Scientist: The target is UPF0342 protein SP_1372: MSNIYDSANELSRGLRGLPEYKAVKAAKDAIAADAEASKIFTDYLAFQEEIQKLAQTGQMPDASFQAKMEGFGKQIQGNSLLSEFFTKQQQLAIYLSDIEKIVFEPVSELLK

The starting nanobody, numbered sequentially along its chain, is: QVQLVESGGGMVQPGGSLRLSCAASGHELTLDWGSWVRRAPGKGPEWVSSIFPFTASGLYADSVKGRFTISRDNAKNTLYLQMNSLKPEDTALYYCAKKTMDPVDGERDWGQGTQVTVSS

Folding the sequences together gives this model.
């Protein structure tokens, strides 16, 4: 007799088997093996946390903040390891969004 | 709350062009990644393009690179997708989405989509 936790674990195992998941993992490993890409990646992740805090407040960033983001954008766009990781992550995130919609559809129906 | 409204779809012949728009309300698009995703009949979602927060820098799927250009107008809080040299395989329902680049958080808000049909 299956319960909801067994179903959740089965979904988790399925996600690990996705080609998109494996592609993101491979891209992340490639970044980790490259000193330049690793530094840019780490710096960007720290800066992305600041972006999320700013978005929560609704405040507009100043010119130096915007210049810093433009710099990261160019660095990521110009580094093939980073570009690969972000494009593969975008593809994986789309599948996750679809799965989330399927999982929560029953709750959405109750709220209508 | 965040609302995303796509427009600009339509029927066009192969080789033609269309410009899709995504108007946002309840959130500043420049603060997040903006994305275009498409879903062809009977197929799963396909990521098309994303634009970095605060920039004009974009990333593109191989299938559209060189033909599509993503852009943003911060004053209008609107995301655009310029589609040139359209092919029948570009036929799909096109969605815009707000996306974070947090590696552990894939949450997105989606619009309802705008239909693009490329046929003779």
């Amino acid at each position: 007799m299956s319960n909801i936790y067994d179903s959740a674990n089965e979904l988790s195992r399925g996600l690990r088997g996705l080609p998109e998941y494996k592609a993101v993992k491979a891209a992340k490993d490639a970044i980790a093996a490259d000193a330049e890409a690793s530094k840019i990646f780490t710096d960007y992740l720290a800066f992305q946390e600041e972006i999320q805090k700013l978005a929560q407040t609704g405040q507009m960033p100043d010119a130096s903040f915007q210049a810093k983001m433009e710099g990261f954008g160019k660095q990521i766009q110009g580094n093939s390891l980073l570009s690969e990781f972000f494009t593969k992550q975008q593809q994986l995130a789309i599948y996750l969004s679809d799965i989330e919609k399927i999982v929560f559809e029953p709750v959405s129906e109750l709220l209508k | 709350q965040v609302q995303l409204v796509e427009s600009g779809g339509g029927m066009v012949q192969p080789g033609g062009s269309l410009r899709l728009s995504c108007a946002a309300s309840g959130h500043e698009l420049t603060l997040d990644w903006g994305s275009w995703v498409r879903r062809a009949p009977g197929k799963g979602p396909e990521w098309v393009s994303s634009i970095f927060p605060f920039t004009a820098s974009g990333l593109y799927a191989d299938s559209v690179k060189g033909r599509f250009t993503i852009s943003r107008d911060n004053a209008k809080n609107t995301l655009y997708l310029q589609m040139n040299s359209l092919k029948p395989e570009d036929t799909a329902l096109y969605y815009c989405a707000k996306k974070t680049m947090d590696p552990v958080d894939g949450e997105r808000d989606w619009g309802q989509g705008t239909q693009v049909t490329v046929s003779s």

Colleague: All structures and binding outcomes here are computed predictions, not measurements.

Scientist: What happens with K99N/D105F, in the binder's CDR3?

Colleague: The pair is expected to help, and it becomes the current lead. Binder K99 only grazes target Q89 and Q90, and N99 has no steady contact, nor does either residue at 105. Elsewhere, binder S57 gains a hydrogen bond to target Q77, and binder V104 settles against target Q89. The benefit may be indirect, and neither substitution can take the credit alone.

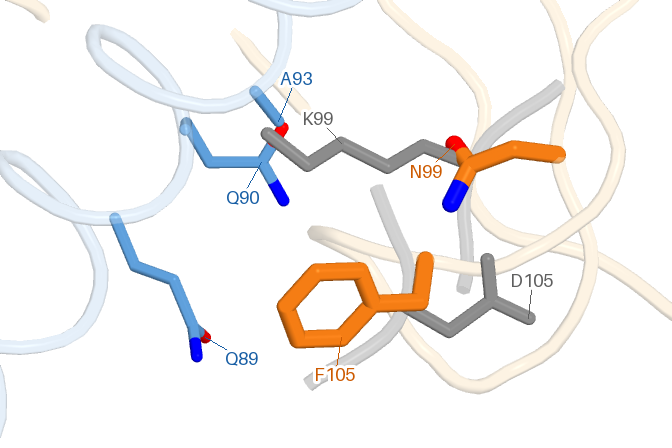
K99N/D105F is shown with old side chains in gray, new ones in orange and target Q89, Q90 and A93 in blue. These views use one predicted model apiece and draw its polar contacts as dashes; some don't hold up in repeat predictions, and the text doesn't count them.

Scientist: On that background, what about S50K/G58N in CDR2?

Colleague: That is expected to hurt, so the lead stays. Binder S50 hydrogen-bonds to target Q90, whereas K50 merely rests against it. Binder N58 still bonds to target Q77, as the G58 backbone does. Replacing a small hydroxyl with a long, charged chain may be the cost, though losing glycine's flexibility could also matter.

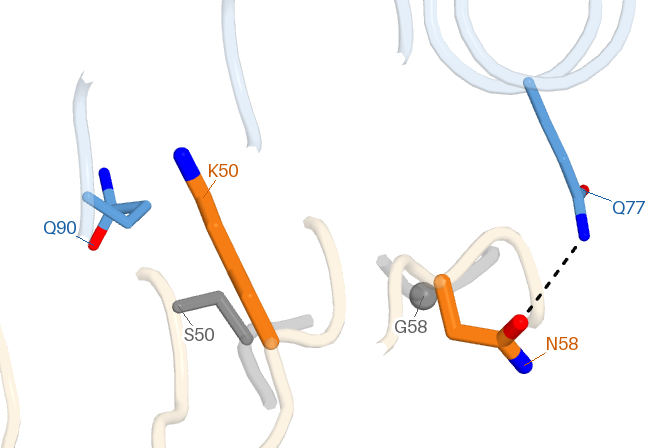
S50K/G58N is shown with target Q77 and Q90.

Scientist: How does F52H/F54L fare in the same loop?

Colleague: It is expected to hurt and is dropped. Binder F52 lies against target M69, G73 and I76, while H52 finds no stable partner. Binder L54 keeps target M69 but gives up P61 and Q66, and the bond from binder G58 to target Q77 disappears. Polar histidine plausibly suits this nonpolar patch poorly, but the step doesn't isolate it.

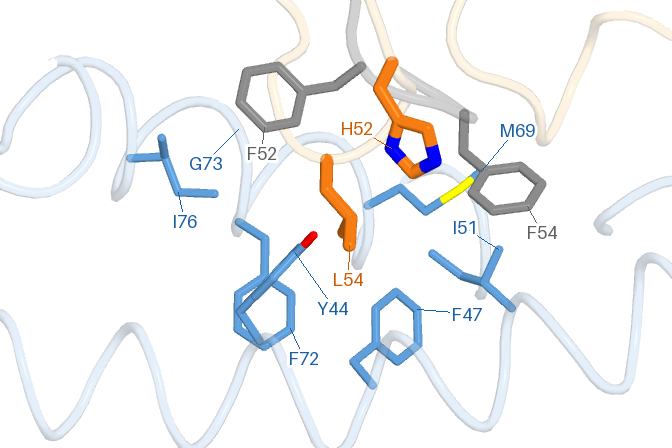
F52H/F54L is shown with target M69, G73 and I76, the old binder overlaid on the new pose.

Scientist: And P103I, in CDR3?

Colleague: Little change is expected, and the lead keeps proline. Binder P103 sits against target Q90, while I103 only brushes target F85. Binder V104 loses target Q89 and A93, but binder L31 picks up target A55, which may partly compensate.

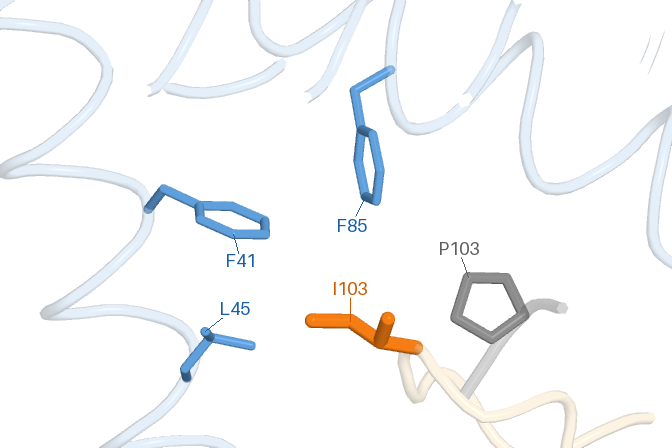
P103I is shown with target F41, L45 and F85, the old binder overlaid on the new pose.

Scientist: What does T55L/P103D/V104E do across CDR2 and CDR3?

Colleague: It is expected to be neutral and isn't carried forward. Binder position 55 moves from target M69 and E70 to E70 and G73. Binder D103 loses proline's contact with target Q90. Binder E104 keeps valine's contact with target Q89, leaves A93 and hydrogen-bonds to Q48. These gains and losses seem to cancel.

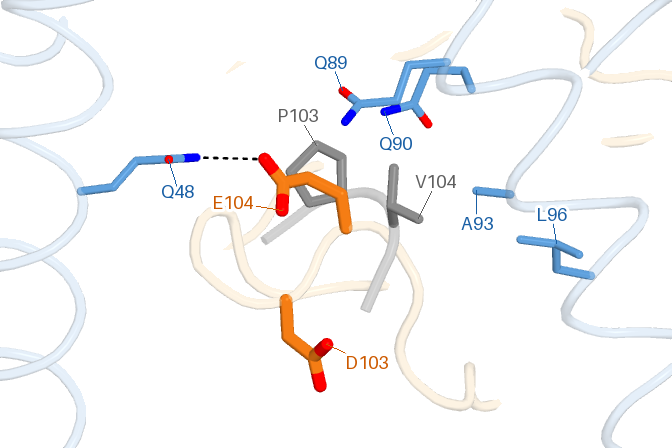
P103D/V104E is shown with target Q48, Q89, Q90 and A93.

Scientist: What about a larger ring in CDR2, with F52W?

Colleague: That is expected neither to help nor to hurt, so F52 stays. Tryptophan retains target G73 and I76 and trades M69 for Y44 and F86. Meanwhile, binder S57 loses its hydrogen bond to target Q77. The patch appears to accept a bigger aromatic group without rewarding it.

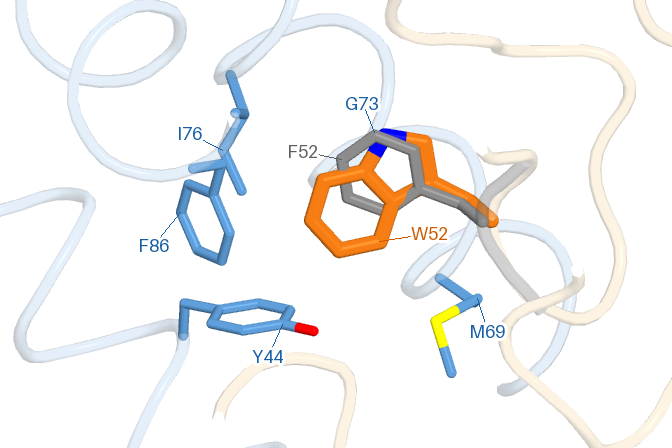
F52W is shown with target Y44, M69, G73, I76 and F86.

Scientist: And L59M, also in CDR2?

Colleague: No real difference is expected, and leucine remains. Both side chains touch target F86, and the more flexible methionine also reaches target T87. Binder P45 gains a backbone hydrogen bond to target Q91, while binder V104 loses target A93. Either hydrophobic residue seems adequate.

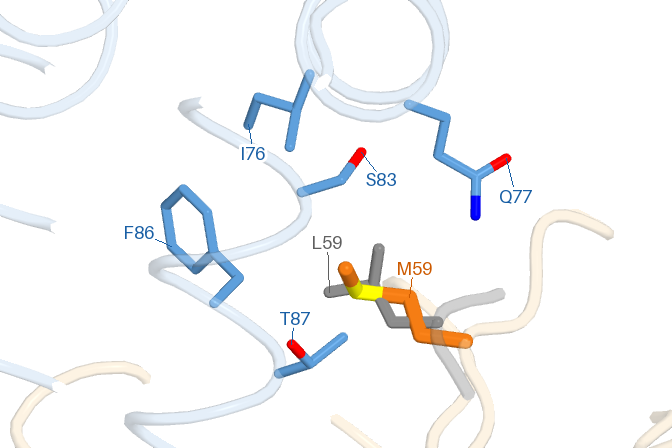
L59M is shown with target I76, Q77, S83, F86 and T87.

Scientist: What is the prediction for T30I, in CDR1?

Colleague: It is expected to leave binding about level, so it isn't kept. Threonine and isoleucine both lean on M60, in a target loop. Both branch close to the backbone, and the threonine hydroxyl appears dispensable for this contact.

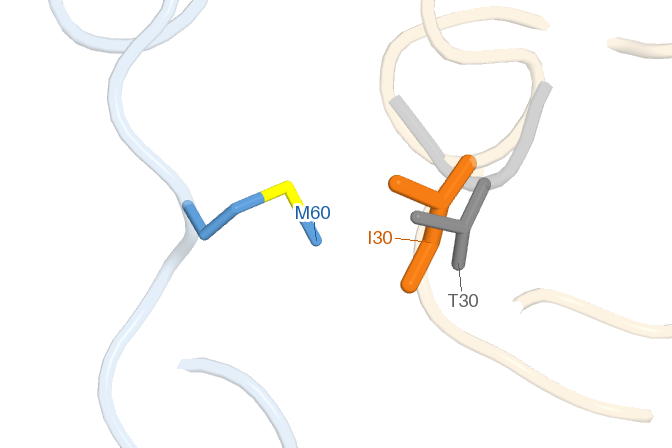
T30I is shown with target M60.

Scientist: How about V104T, back in CDR3?

Colleague: The expected effect is negligible, and the lead is unchanged. Binder V104 contacts target Q89 and A93, while the similarly shaped but more polar threonine only skims Q89. Binder F105 gains contact with target L96. The valine's packing therefore seems inessential.

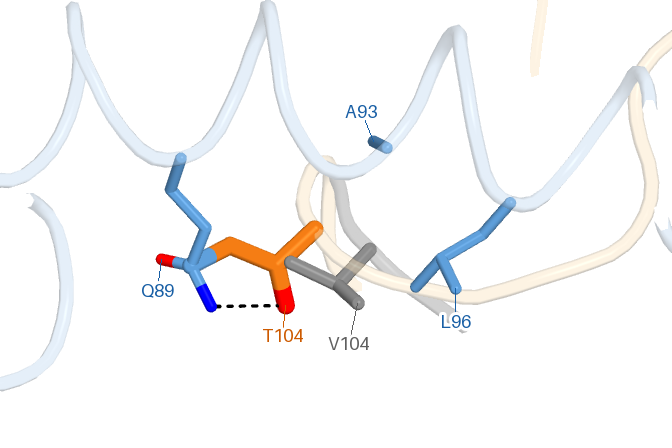
V104T is shown with target Q89, A93 and L96.

Scientist: What follows from S57I, in CDR2?

Colleague: This substitution is expected to help, and it joins the current lead. Binder S57 touches target G73 and hydrogen-bonds to Q77. Isoleucine gives up that bond but spreads across target E70, G73, K74 and Q77. Glycine leaves a hollow on a helix, and a branched hydrophobic group probably fills it while meeting the carbon stretches of neighboring side chains. Binder L59 also gains contact with target Q77, and the binder's P45 backbone bonds to target Q91.

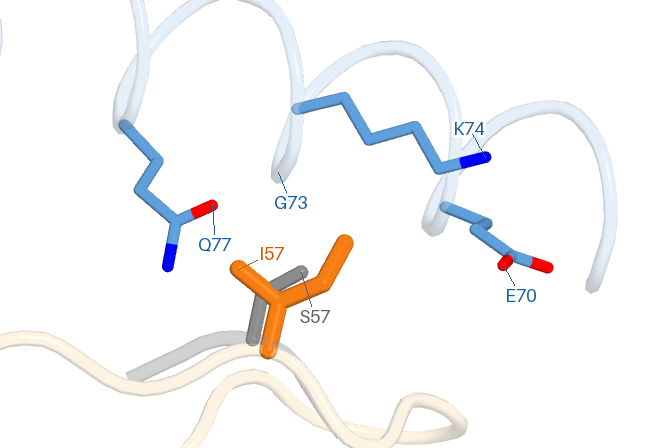
S57I is shown with target E70, G73, K74 and Q77.

Scientist: With I57 in place, what about F54I/T55H/M101H, spanning CDR2 and CDR3?

Colleague: The trio is expected to make little difference and is set aside. Binder I54 keeps phenylalanine's contacts with target P61 and F65 and adds Q66 and M69. Binder H55 retains target M69 and E70 and hydrogen-bonds to the backbone of Q66 and E70. Binder H101 touches target I51 as well as methionine's partner, Q52. The added contacts bring no predicted gain, perhaps because burying polar histidines costs them their bonds to water.

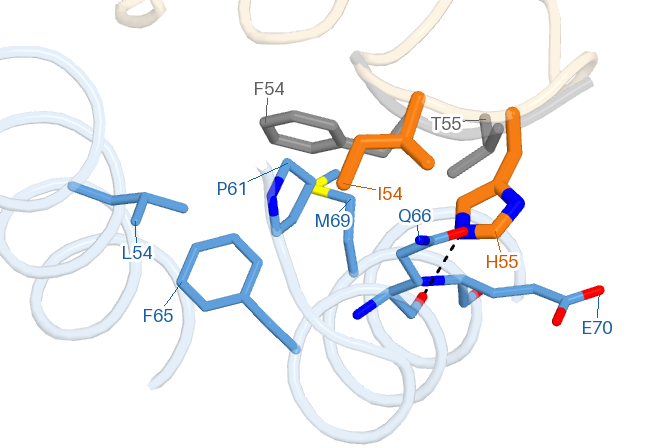
F54I/T55H is shown with target P61, F65, Q66, M69 and E70.

Scientist: And F54E/N99K/E107Y, in those same loops?

Colleague: Together they are expected to help, and all three enter the current lead. Binder N99 and E107 have no steady contacts beforehand. Now the pose shifts, and the restored K99 hydrogen-bonds to target Q89 and lies against A93. Binder Y107 covers target A93 and I94, hydrogen-bonds to Q90 and uses its backbone to bond to S97. Binder E54 touches target M69 in place of P61 and F65, while binder F52 gains target Y44, M69 and F72.

Tyrosine's ring and hydroxyl look well matched to this partly nonpolar, partly polar helix face, but its share of the benefit can't be separated from the others.

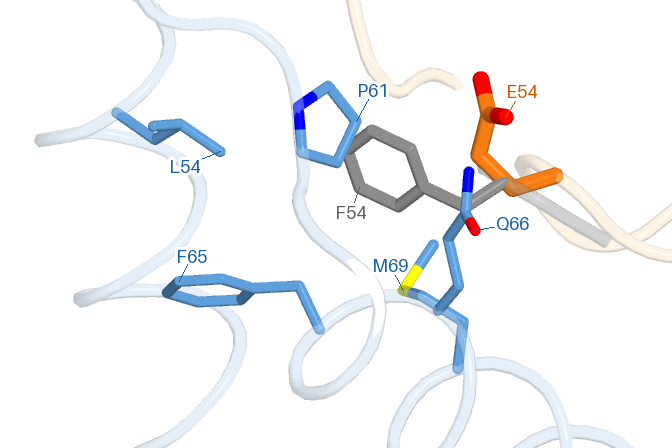
F54E is shown with target L54, P61, F65, Q66 and M69.

Scientist: What does W33K/G106R do, in CDR1 and CDR3?

Colleague: It is expected to hurt badly, and the lead stands. Binder W33 rests on target F86, whereas K33 scarcely reaches F86 or Q90. Binder G106 only grazes target A93 and L96, and R106 forms a salt bridge with target E100. However, binder F52 loses target M69 and F72, and binder T55 also loses M69. The new charge pair apparently can't offset the lost packing, though either substitution could be responsible.

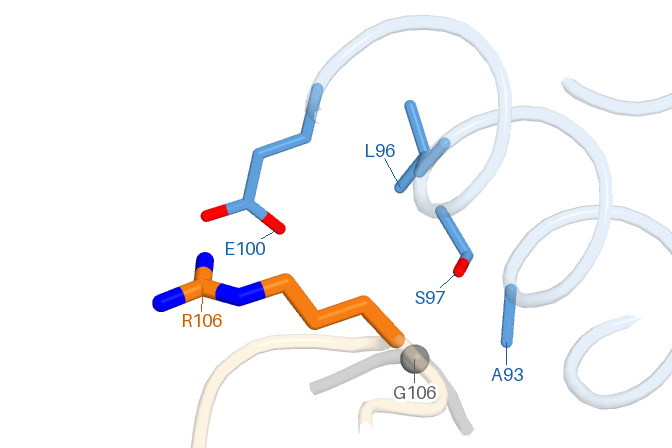
G106R is shown with target A93, L96, S97 and E100.

Scientist: How does P53D/K99N, in CDR2 and CDR3, compare with the lead?

Colleague: This step is expected to hurt and is discarded. Binder D53 keeps proline's contact with target M69 but also meets E70, where like charges may repel. Binder N99 bonds to target Q90, replacing lysine's contacts with Q89 and A93. The pose shifts, and binder framework residues P45 and W47 lose their backbone bonds to target Q91. K99N is also part of the favorable first step, so its effect may depend on context, or P53D may carry the penalty.

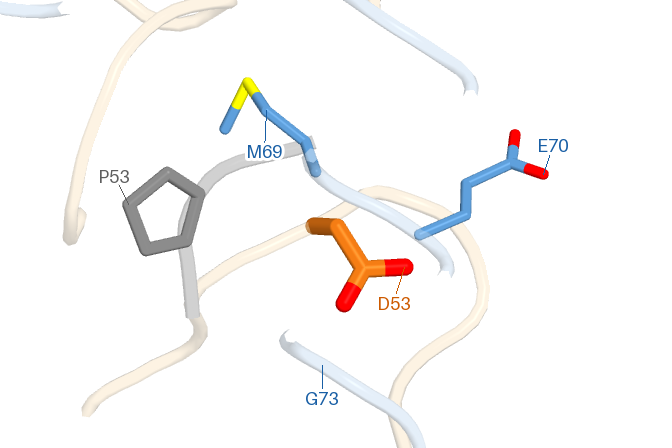
P53D is shown with target M69, E70 and G73, the old binder overlaid on the new pose.

Scientist: What about L31D/W33F/F52H, across CDR1 and CDR2?

Colleague: That combination is expected to hurt a great deal and isn't kept. Binder D31 loses leucine's faint contact with target I51, and binder F33 leaves target F86, only brushing Q90. Binder H52 hydrogen-bonds to target Y44, but phenylalanine's packing across Y44, M69, F72, G73 and I76 is gone. The pose moves, breaking the salt bridge from binder R39 to target D98. Both steps containing F52H fare worse, which casts suspicion on it.

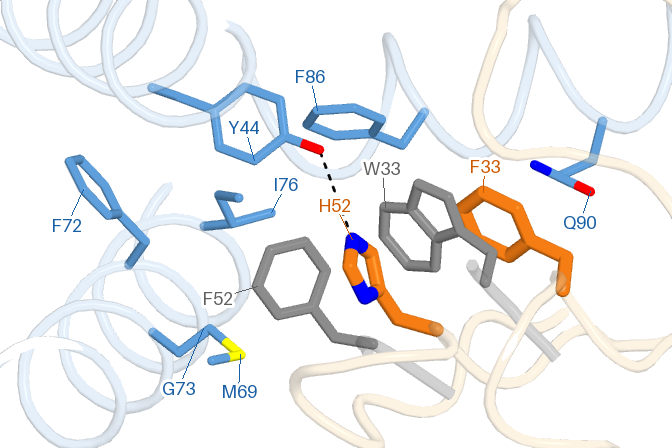
W33F/F52H is shown with target Y44, M69, F72, I76 and F86.

Scientist: And W33F by itself?

Colleague: Alone it is expected to be roughly neutral, so W33 stays. Phenylalanine preserves the contact with target F86, although binder F52 loses target Y44 and F72. A smaller aromatic ring seems sufficient. The previous step's large loss therefore probably comes from F52H, L31D or the combination.

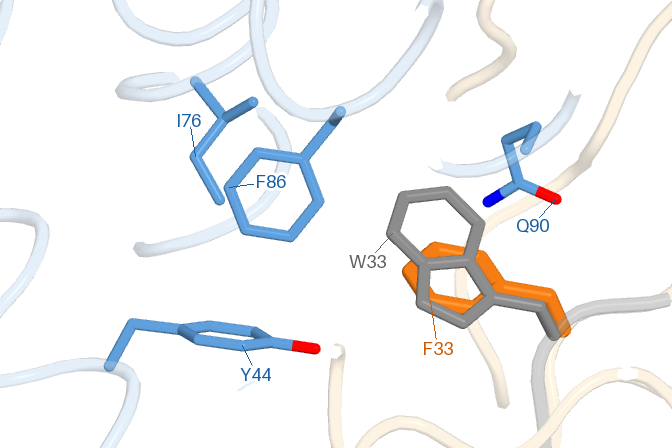
W33F is shown with target Y44, I76, F86 and Q90.

Scientist: Which design comes out best overall?

Colleague: The one carrying F54E/S57I/D105F/E107Y, with position 99 back to lysine. It is predicted to bind far better than the start, and its modelled interface is confident: QVQLVESGGGMVQPGGSLRLSCAASGHELTLDWGSWVRRAPGKGPEWVSSIFPETAIGLYADSVKGRFTISRDNAKNTLYLQMNSLKPEDTALYYCAKKTMDPVFGYRDWGQGTQVTVSS

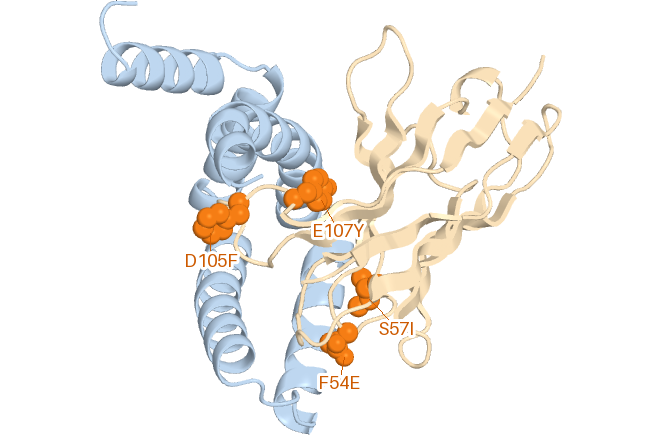
The final complex is shown with the target in pale blue, the binder in pale orange and side chains that differ from the start as orange spheres.

Scientist: So what does this target want from a binder?

Colleague: The predictions favor hydrophobic packing on its helices, supported by hydrogen bonds to its glutamines. In the binder, that means phenylalanine or tryptophan at 52 against target G73 and I76, isoleucine at 57 beside target G73 and K74, and an aromatic ring at 33 on target F86. The best design also pairs binder K99 with target Q89, and binder S50 and Y107 with target Q90, while binder M101 lies among target Y44, F47 and I51. The framework contributes too, with binder V37, P45 and W47 along the target helix around Q91 and I94, and binder R39 paired with target D98.

Binder positions 30, 59, 103 and 104 tolerate the substitutions tried. The predictions disfavor combinations that put histidine at 52, lysine at 33 or 50, or aspartate at 53, although none of these is tested alone. They also argue against giving up broad aromatic packing for an isolated hydrogen bond or salt bridge.